# Fitting a minibinder to an HTH cro/C1-type domain

The starting design is a 65-residue minibinder with three helices. It lays its first helix across the target, an HTH cro/C1-type domain-containing protein, while its third helix and tail make further contacts alongside.

Target sequence: MIIKPIKSEQDYEKALERLEVIFDSAENTKEGDEADILSMLIDNYENQHYPIEAPDPIEAIKIRMEEMNLKQKDLVGIIGGKSRVSEILNKKKRLTVDMIRELERVLHISASVLVNNYQLSK

Starting binder: MTREEKRHLLMAASSLSKYFARWFGEPPSLEEIAELMEMIKEEGVEPTPPAVRDAAERFFRRFLQ

Predicted structure:
């Protein structure tokens, strides 16, 4: 198998076109192996050239709440009382390890995201 | 599904997956991918990586009010 790096946007586009053709190839075939390698090369190029901003933990929480149709009141009893939930969501107080554990369980957000630093308001 | 439509789907799924991995550590649901595909169709987004990445970003940022 010949491995060729993706060095330009043209290489990237051709890699995507090739992956489209062989995407459905069976495991343990020549084309299946090529699809796996191409996917890794494409992912690497995207991470280097199209990086995504580091997440704000509070925004991640708010997004998941909206997706799950949850309101602030639905976090009461999970991470504290009404006042504590409001303070957390408005960035008046920081998340604790216990809160992170509960939010990971309830909202399906990785703890590695929830531990990211953020600036408190006011 | 046409070849162009398949290309759009693969690019959209890949782009949105990177946002979900970065922000949640999990992949998007099939529903979320389908919603992005509807947005792409409605906006007439070109079947190119930059255009689809921009669409995926706009889709995801709607959550970041």
């Amino acid at each position: 198998m010949i491995i060729k790096p993706i060095k330009s946007e043209q290489d990237y586009e051709k890699a995507l076109e090739r992956l489209e053709v062989i995407f459905d190839s069976a495991e343990n075939t020549k084309e299946g192996d090529e699809a796996d390698i191409l996917s890794m090369l494409i992912d690497n190029y995207e991470n280097q050239h199209y990086p995504i901003e580091a997440p704000d933990p509070i925004e991640a929480i708010k997004i998941r709440m909206e997706e799950m149709n949850l309101k602030q009141k639905d976090l009461v009893g999970i991470i504290g009382g009404k006042s504590r939930v409001s303070e957390i969501l408005n960035k008046k107080k920081r998340l604790t390890v216990d809160m992170i554990r509960e939010l990971e369980r309830v909202l399906h957000i990785s703890a590695s995201v929830l531990v990211n630093n953020y600036q408190l308001s006011k | 599904m046409t070849r162009e439509e398949k290309r759009h789907l693969l690019m959209a799924a890949s782009s949105l997956s990177k946002y979900f991995a970065r922000w949640f550590g999990e992949p998007p649901s099939l529903e979320e991918i389908a919603e992005l595909m509807e947005m792409i169709k409605e906006e007439g987004v070109e079947p190119t990586p930059p255009a689809v990445r921009d669409a995926a970003e706009r889709f995801f940022r709607r959550f970041l009010q």

The beginning of helix 1 meets the target around Leu16, Glu20 and Phe23. Its middle faces the target's acidic Asp43 and Glu46 and the loop that follows, and its end reaches a largely nonpolar patch around target Ala60 and Ile63.

Each step below mutates the best design so far, called the reference. All structures and effects described here are computed predictions, and none has been checked by experiment.

## The end of helix 1 and the nearby loops

What happens with E26D/F63S? Binder Glu26 forms a salt bridge with target Arg64 and touches His108, while binder Phe63 rests on target Ile63. The pair scores about level with the reference and is not kept. Asp26 preserves the bridge but loses the histidine contact, and Ser63 sits against target Glu66, suggesting that these loop positions have some latitude.

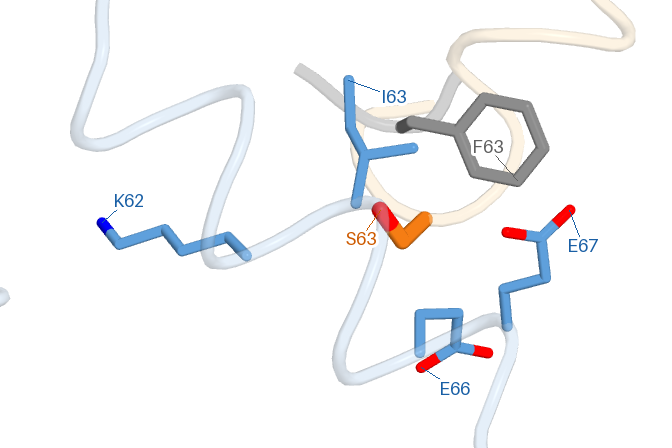
F63S near target Ile63 and Glu66, with the old side chain in gray, the new one in orange and target residues in blue. Here and below, any dashes link polar atoms that lie close in one sampled model; the discussion ignores those that don't recur across predictions.

How does W23K fare, given that the binder's tryptophan lies across target Pro55, Glu59, Ala60 and Ile63? It is expected to hurt, so Trp23 stays. The variant has no reliable predicted pose, but a thin, charged lysine is probably a poor substitute for a broad ring on this mostly nonpolar surface.

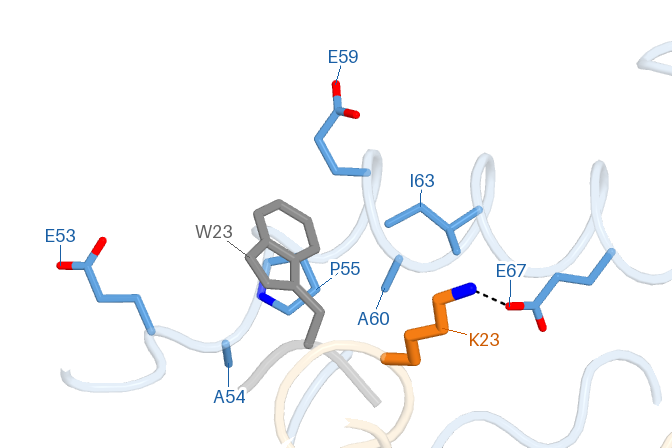
W23K beside target Pro55, Glu59, Ala60 and Ile63.

## The acidic center and helix 3

Binder Lys18 pairs with target Asp43 and Glu46 and hydrogen bonds to Asn47, so what does K18R do? It is predicted to stabilize the complex and becomes the reference. Arg18 gives up the salt bridges but keeps the Asn47 bond, lies against target Glu46 and Ile52, and hydrogen bonds to the backbone of Tyr50. Binder Trp23 and Arg61 also gain contacts with target Glu53, so the benefit may reflect how this particular design settles as a whole.

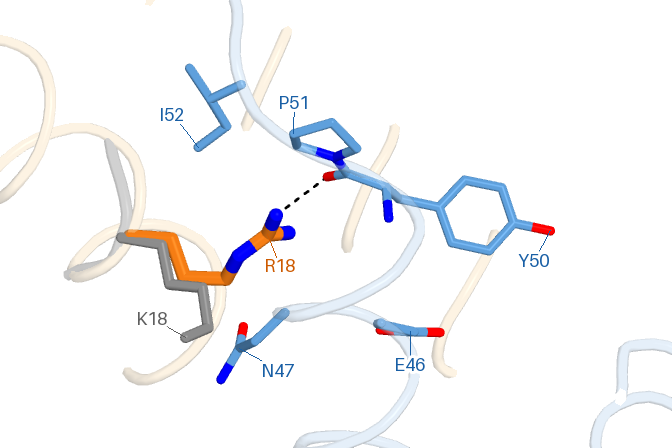
K18R near target Glu46, Asn47, Tyr50 and Ile52, with the old binder overlaid on the new pose.

Does P50Q matter, at a helix 3 proline with no consistent target contact? The prediction is essentially unchanged, and the proline stays. Glutamine finds no lasting partner either, which probably explains the result.

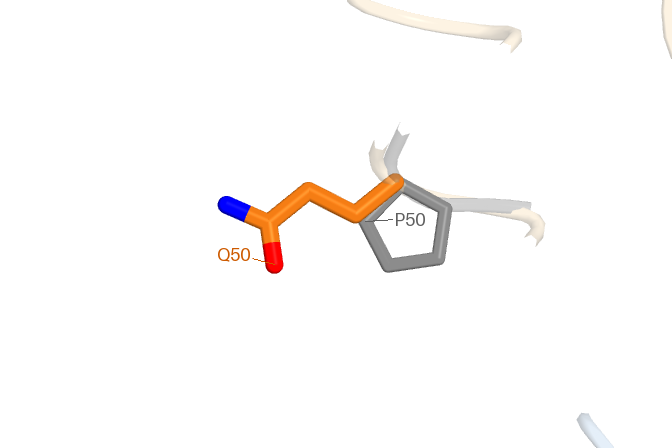
P50Q with the old binder overlaid on the new pose and no target residue close enough to draw.

What about R61I, which replaces the binder arginine now paired with target Glu53? It scores far below the reference and is dropped. No dependable pose emerges, so the new contacts are unknown. A plausible cause is that short, nonpolar isoleucine offers nothing to an acidic part of the target.

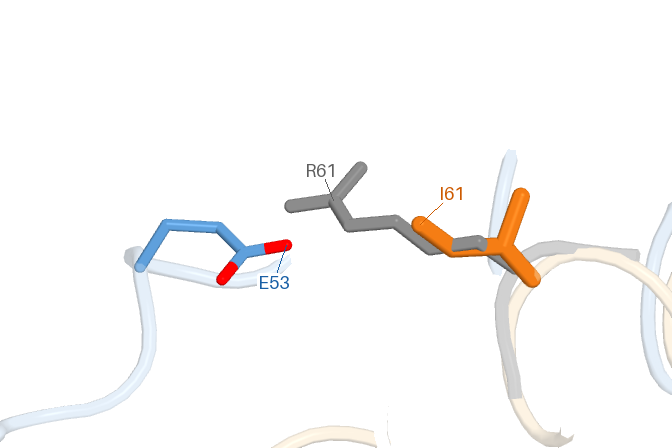
R61I beside target Glu53, with the variant overlaid on the earlier design's pose.

And if that same partner of target Glu53 is changed by R61K? This mutation is expected to help and is carried forward. Lys61 keeps the salt bridge, while binder Phe63 loses touch with target Ile63 and Glu67. Positive charge seems to suit position 61, though the contacts do not explain why lysine outperforms arginine.

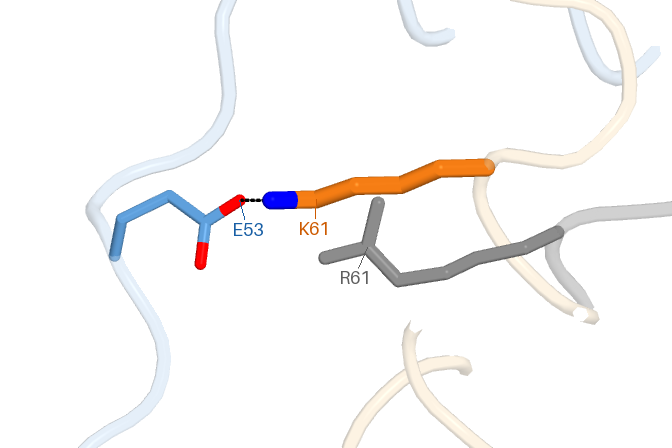
R61K beside target Glu53.

## Along the face of helix 1

What comes of F20R, where the binder's phenylalanine only grazes target Arg64 and Glu67? The variant scores above the reference and replaces it. Arg20 forms a salt bridge with Glu67 but also sits near the positive Arg64, and several contacts shift elsewhere. The gain may owe as much to removing an underused hydrophobic ring from charged surroundings as to the new bridge.

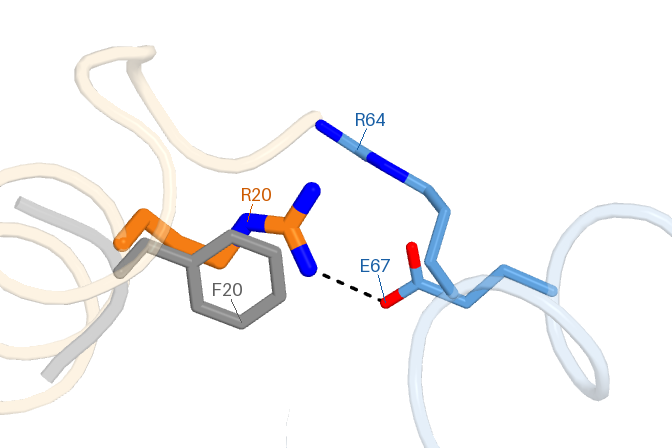
F20R near target Arg64 and Glu67.

How do L10I/S15F work together? Binder Leu10 touches target Leu19, Glu20 and Phe23, whereas binder Ser15 has no regular partner. The combination is predicted to stabilize the complex, and both mutations join the reference. Ile10 keeps the Leu19 and Glu20 contacts, Phe15 lies against target Glu46 and Tyr50, and binder Arg7 and Arg18 gain salt bridges to target Glu13 and Asp43, respectively. The ring plausibly fills unused space, but neither mutation is tried alone, so the credit cannot be divided.

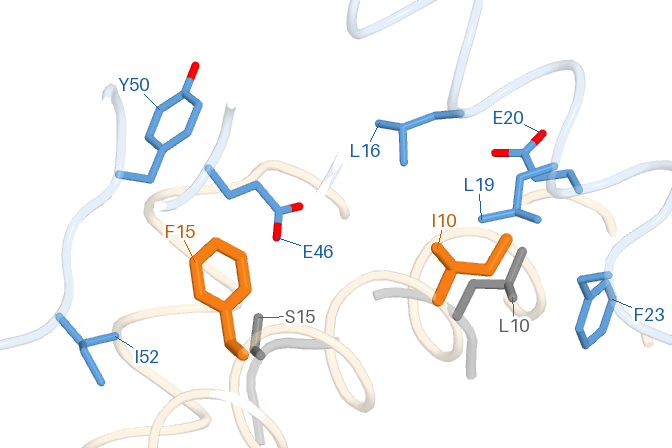
L10I/S15F with target Leu19, Glu20, Phe23, Glu46 and Tyr50.

Binder Met11 just brushes target Tyr12 and Leu16, so how does M11L compare? It scores about the same and is not adopted. Leucine sits more fully against Leu16, but exchanging one medium-sized hydrophobic side chain for another apparently changes little.

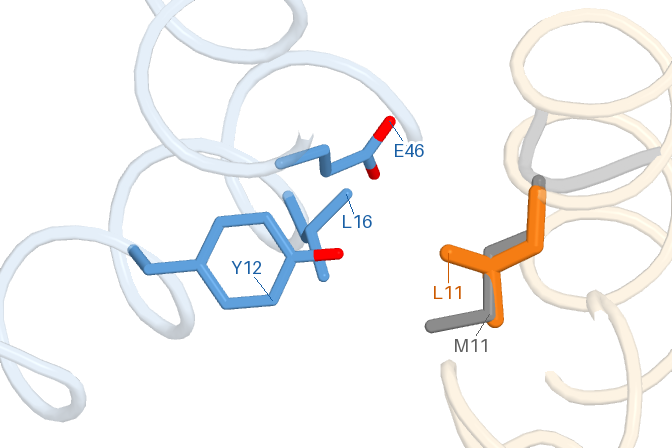
M11L near target Tyr12, Leu16 and Glu46.

## The aromatic residues around target Ile63

What does F24D do to a site where the binder's ring nestles against target Ala60, Ile63, Arg64 and Ile109? It is predicted to destabilize the complex severely, and Phe24 stays. Asp24 loses those contacts and only skims target His108. The likely problem is twofold: aspartate is too small to cover the patch, and its charge is costly to bury among nonpolar groups.

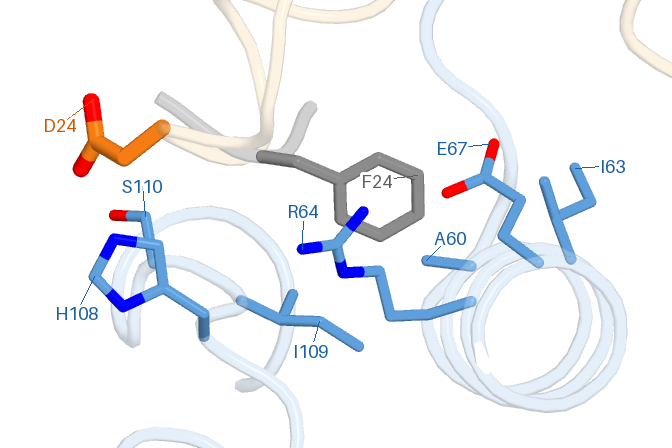
F24D among target Ala60, Ile63, Arg64, His108 and Ile109.

In the binder's tail, Phe63 now leans on target Glu66, so what follows from F63W? No appreciable change is expected, and the reference stands. The larger ring reaches target Ile63 and Glu67 as well, but extra contact from this loop seems to be worth little.

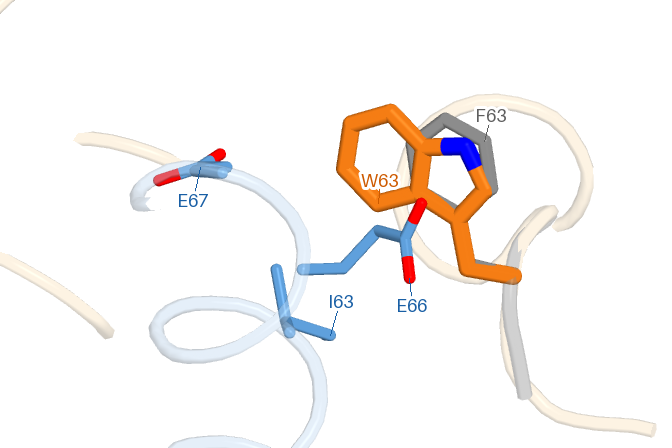
F63W beside target Ile63, Glu66 and Glu67.

How does W23Y turn out, with the binder's tryptophan now spanning target Glu53 through Asp56, plus Glu59, Ala60 and Ile63? It scores on a par with the reference, which keeps Trp23. Tyrosine still covers target Pro55, Ala60 and Ile63 and hydrogen bonds to Glu59, although binder Lys61 loses its bridge to target Glu53. Set beside W23K, this suggests that an aromatic ring is the important feature.

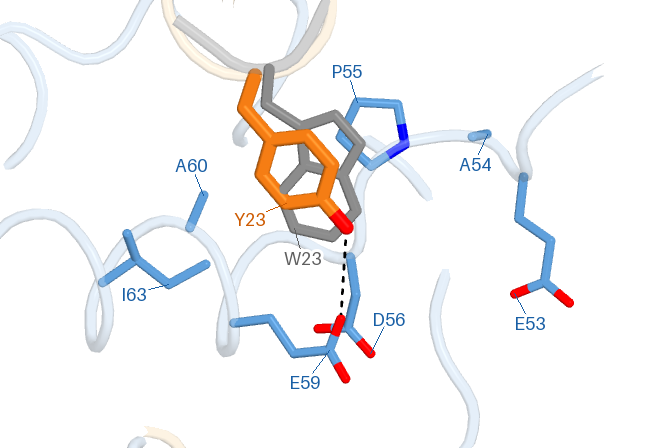
W23Y against target Pro55, Glu59, Ala60 and Ile63.

## The basic residues of helix 1

What is the effect of R3H, at a binder arginine that hardly reaches target Glu20? It is predicted to be neutral and is not kept. His3 hydrogen bonds to that glutamate, but near the edge of the interface, competition from water may leave such a bond little value.

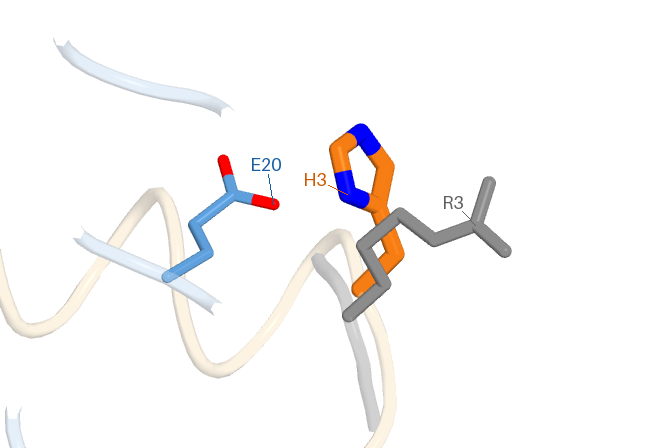
R3H beside target Glu20.

Where does R18K/P50Q land? Binder Arg18 currently bridges to target Asp43 and Glu46 and contacts Asn47 and Ile52, while binder Pro50 now touches target Tyr50. The variant scores roughly even, so the reference is unchanged. Lys18 holds the same partners, and Gln50 makes only slight contact with Tyr50. Arginine's earlier advantage may depend on its surroundings, which now include binder Phe15, though the paired mutation clouds the comparison.

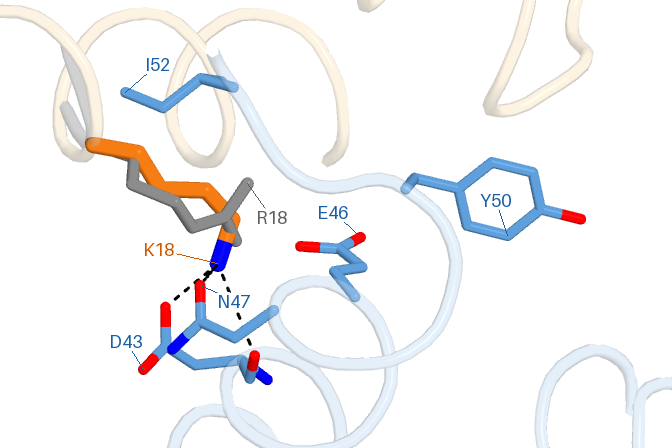
R18K among target Asp43, Glu46, Asn47 and Ile52.

## Around the rim of the interface

Does F63I make a difference where the binder's ring meets target Glu66? It is expected neither to help nor to hurt, and Phe63 remains. The new isoleucine touches target Lys62, Ile63 and Glu66. With small, branched and aromatic residues all faring alike, this position appears permissive.

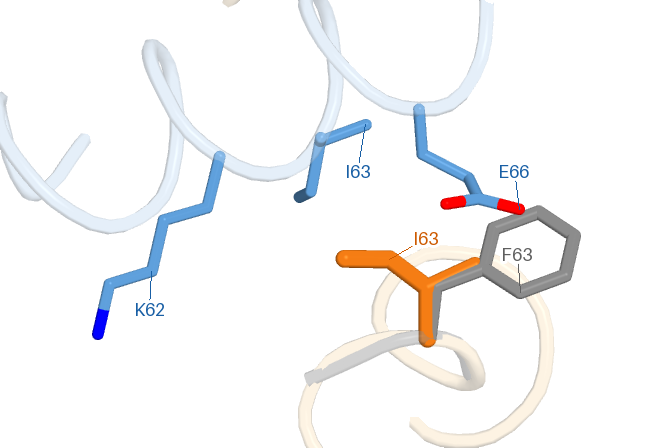
F63I near target Lys62, Ile63 and Glu66.

What happens with M11L/R53K? Binder Met11 lightly touches target Tyr12 and Leu16, and binder Arg53 lies on target Tyr50 and Ile52 while hydrogen bonding to the backbone of Pro51. The pair scores much like the reference and is set aside. Leu11 again meets Leu16, and Lys53 reproduces the arginine's contacts, so both look like near-equivalent replacements.

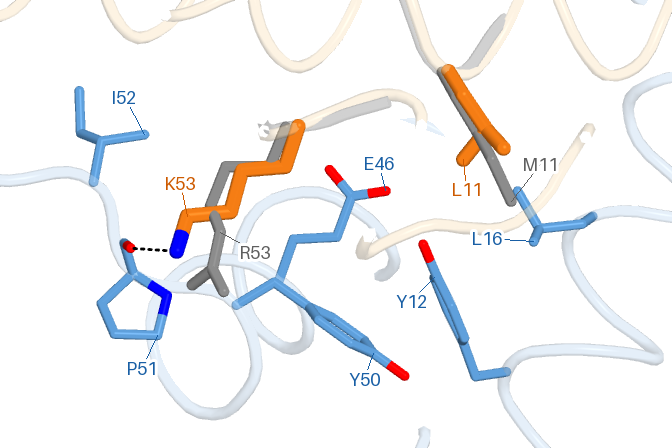
M11L/R53K with target Tyr12, Leu16, Tyr50, Pro51 and Ile52.

How does R20N fare, replacing the binder arginine that pairs with target Glu67 beside Arg64? Predicted stability is about the same, and Arg20 stays. Asn20 has no persistent target contact, so attraction and repulsion disappear together, while binder Phe24 regains a backbone hydrogen bond to target Ser110. This supports the idea that a polar residue in place of phenylalanine matters more than the bridge itself.

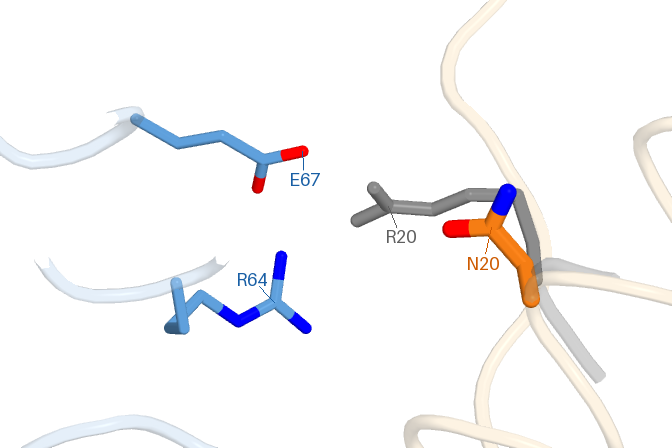
R20N near target Arg64 and Glu67.

What does I10Y bring to the spot where the binder's isoleucine meets target Leu19 and Glu20? It scores close to the reference and is not carried forward. Tyr10 reaches target Leu16, Leu19, Phe23 and Ile42, but binder Met1 and Lys6 lose their packing against target Phe23, as does binder Arg7 against target Glu20. The gains and losses may cancel.

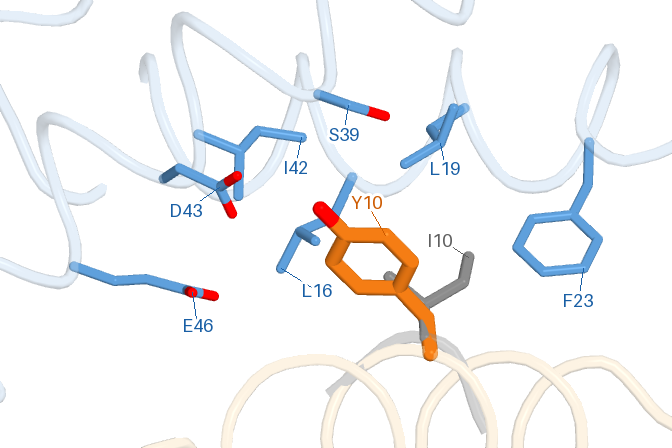
I10Y among target Leu16, Leu19, Phe23 and Ile42.

## The whole interface

The best design carries L10I/S15F/K18R/F20R/R61K. It scores far above the starting design, and its interface is predicted with confidence.

Final binder: MTREEKRHLIMAASFLSRYRARWFGEPPSLEEIAELMEMIKEEGVEPTPPAVRDAAERFFKRFLQ

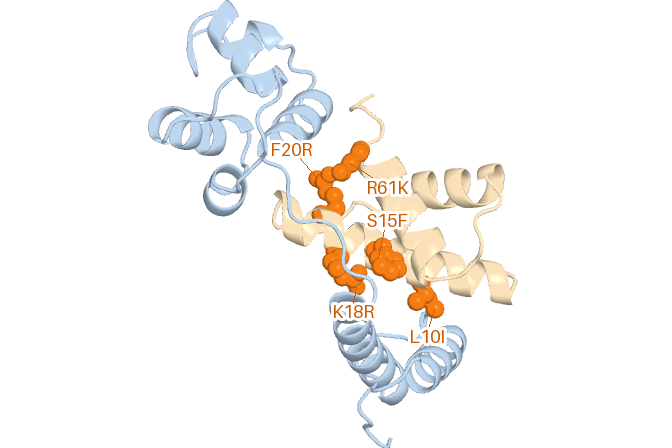
The final complex, with the target in pale blue, the binder in pale orange and side chains that differ from the start as orange spheres.

Against this target, the predictions favor aromatic residues at binder positions 23 and 24, covering the patch formed by target Pro55, Ala60, Ile63 and Ile109. Tryptophan or tyrosine serves at 23, with phenylalanine at 24. They also favor positive charge facing the target's acids: arginine, or in some settings lysine, at binder position 18 opposite Asp43 and Glu46, and lysine at 61 near Glu53 and Glu59.

Elsewhere on the binder, Ile10 and Phe15 are favored as a pair, and position 20 does best with a polar side chain. The substitutions tried at positions 3, 11, 26, 50, 53 and 63 make little predicted difference, even when they add contacts. The changes to avoid are putting a charged residue in place of the ring at 23 or 24, and trading the positive charge at 61 for a hydrophobic side chain.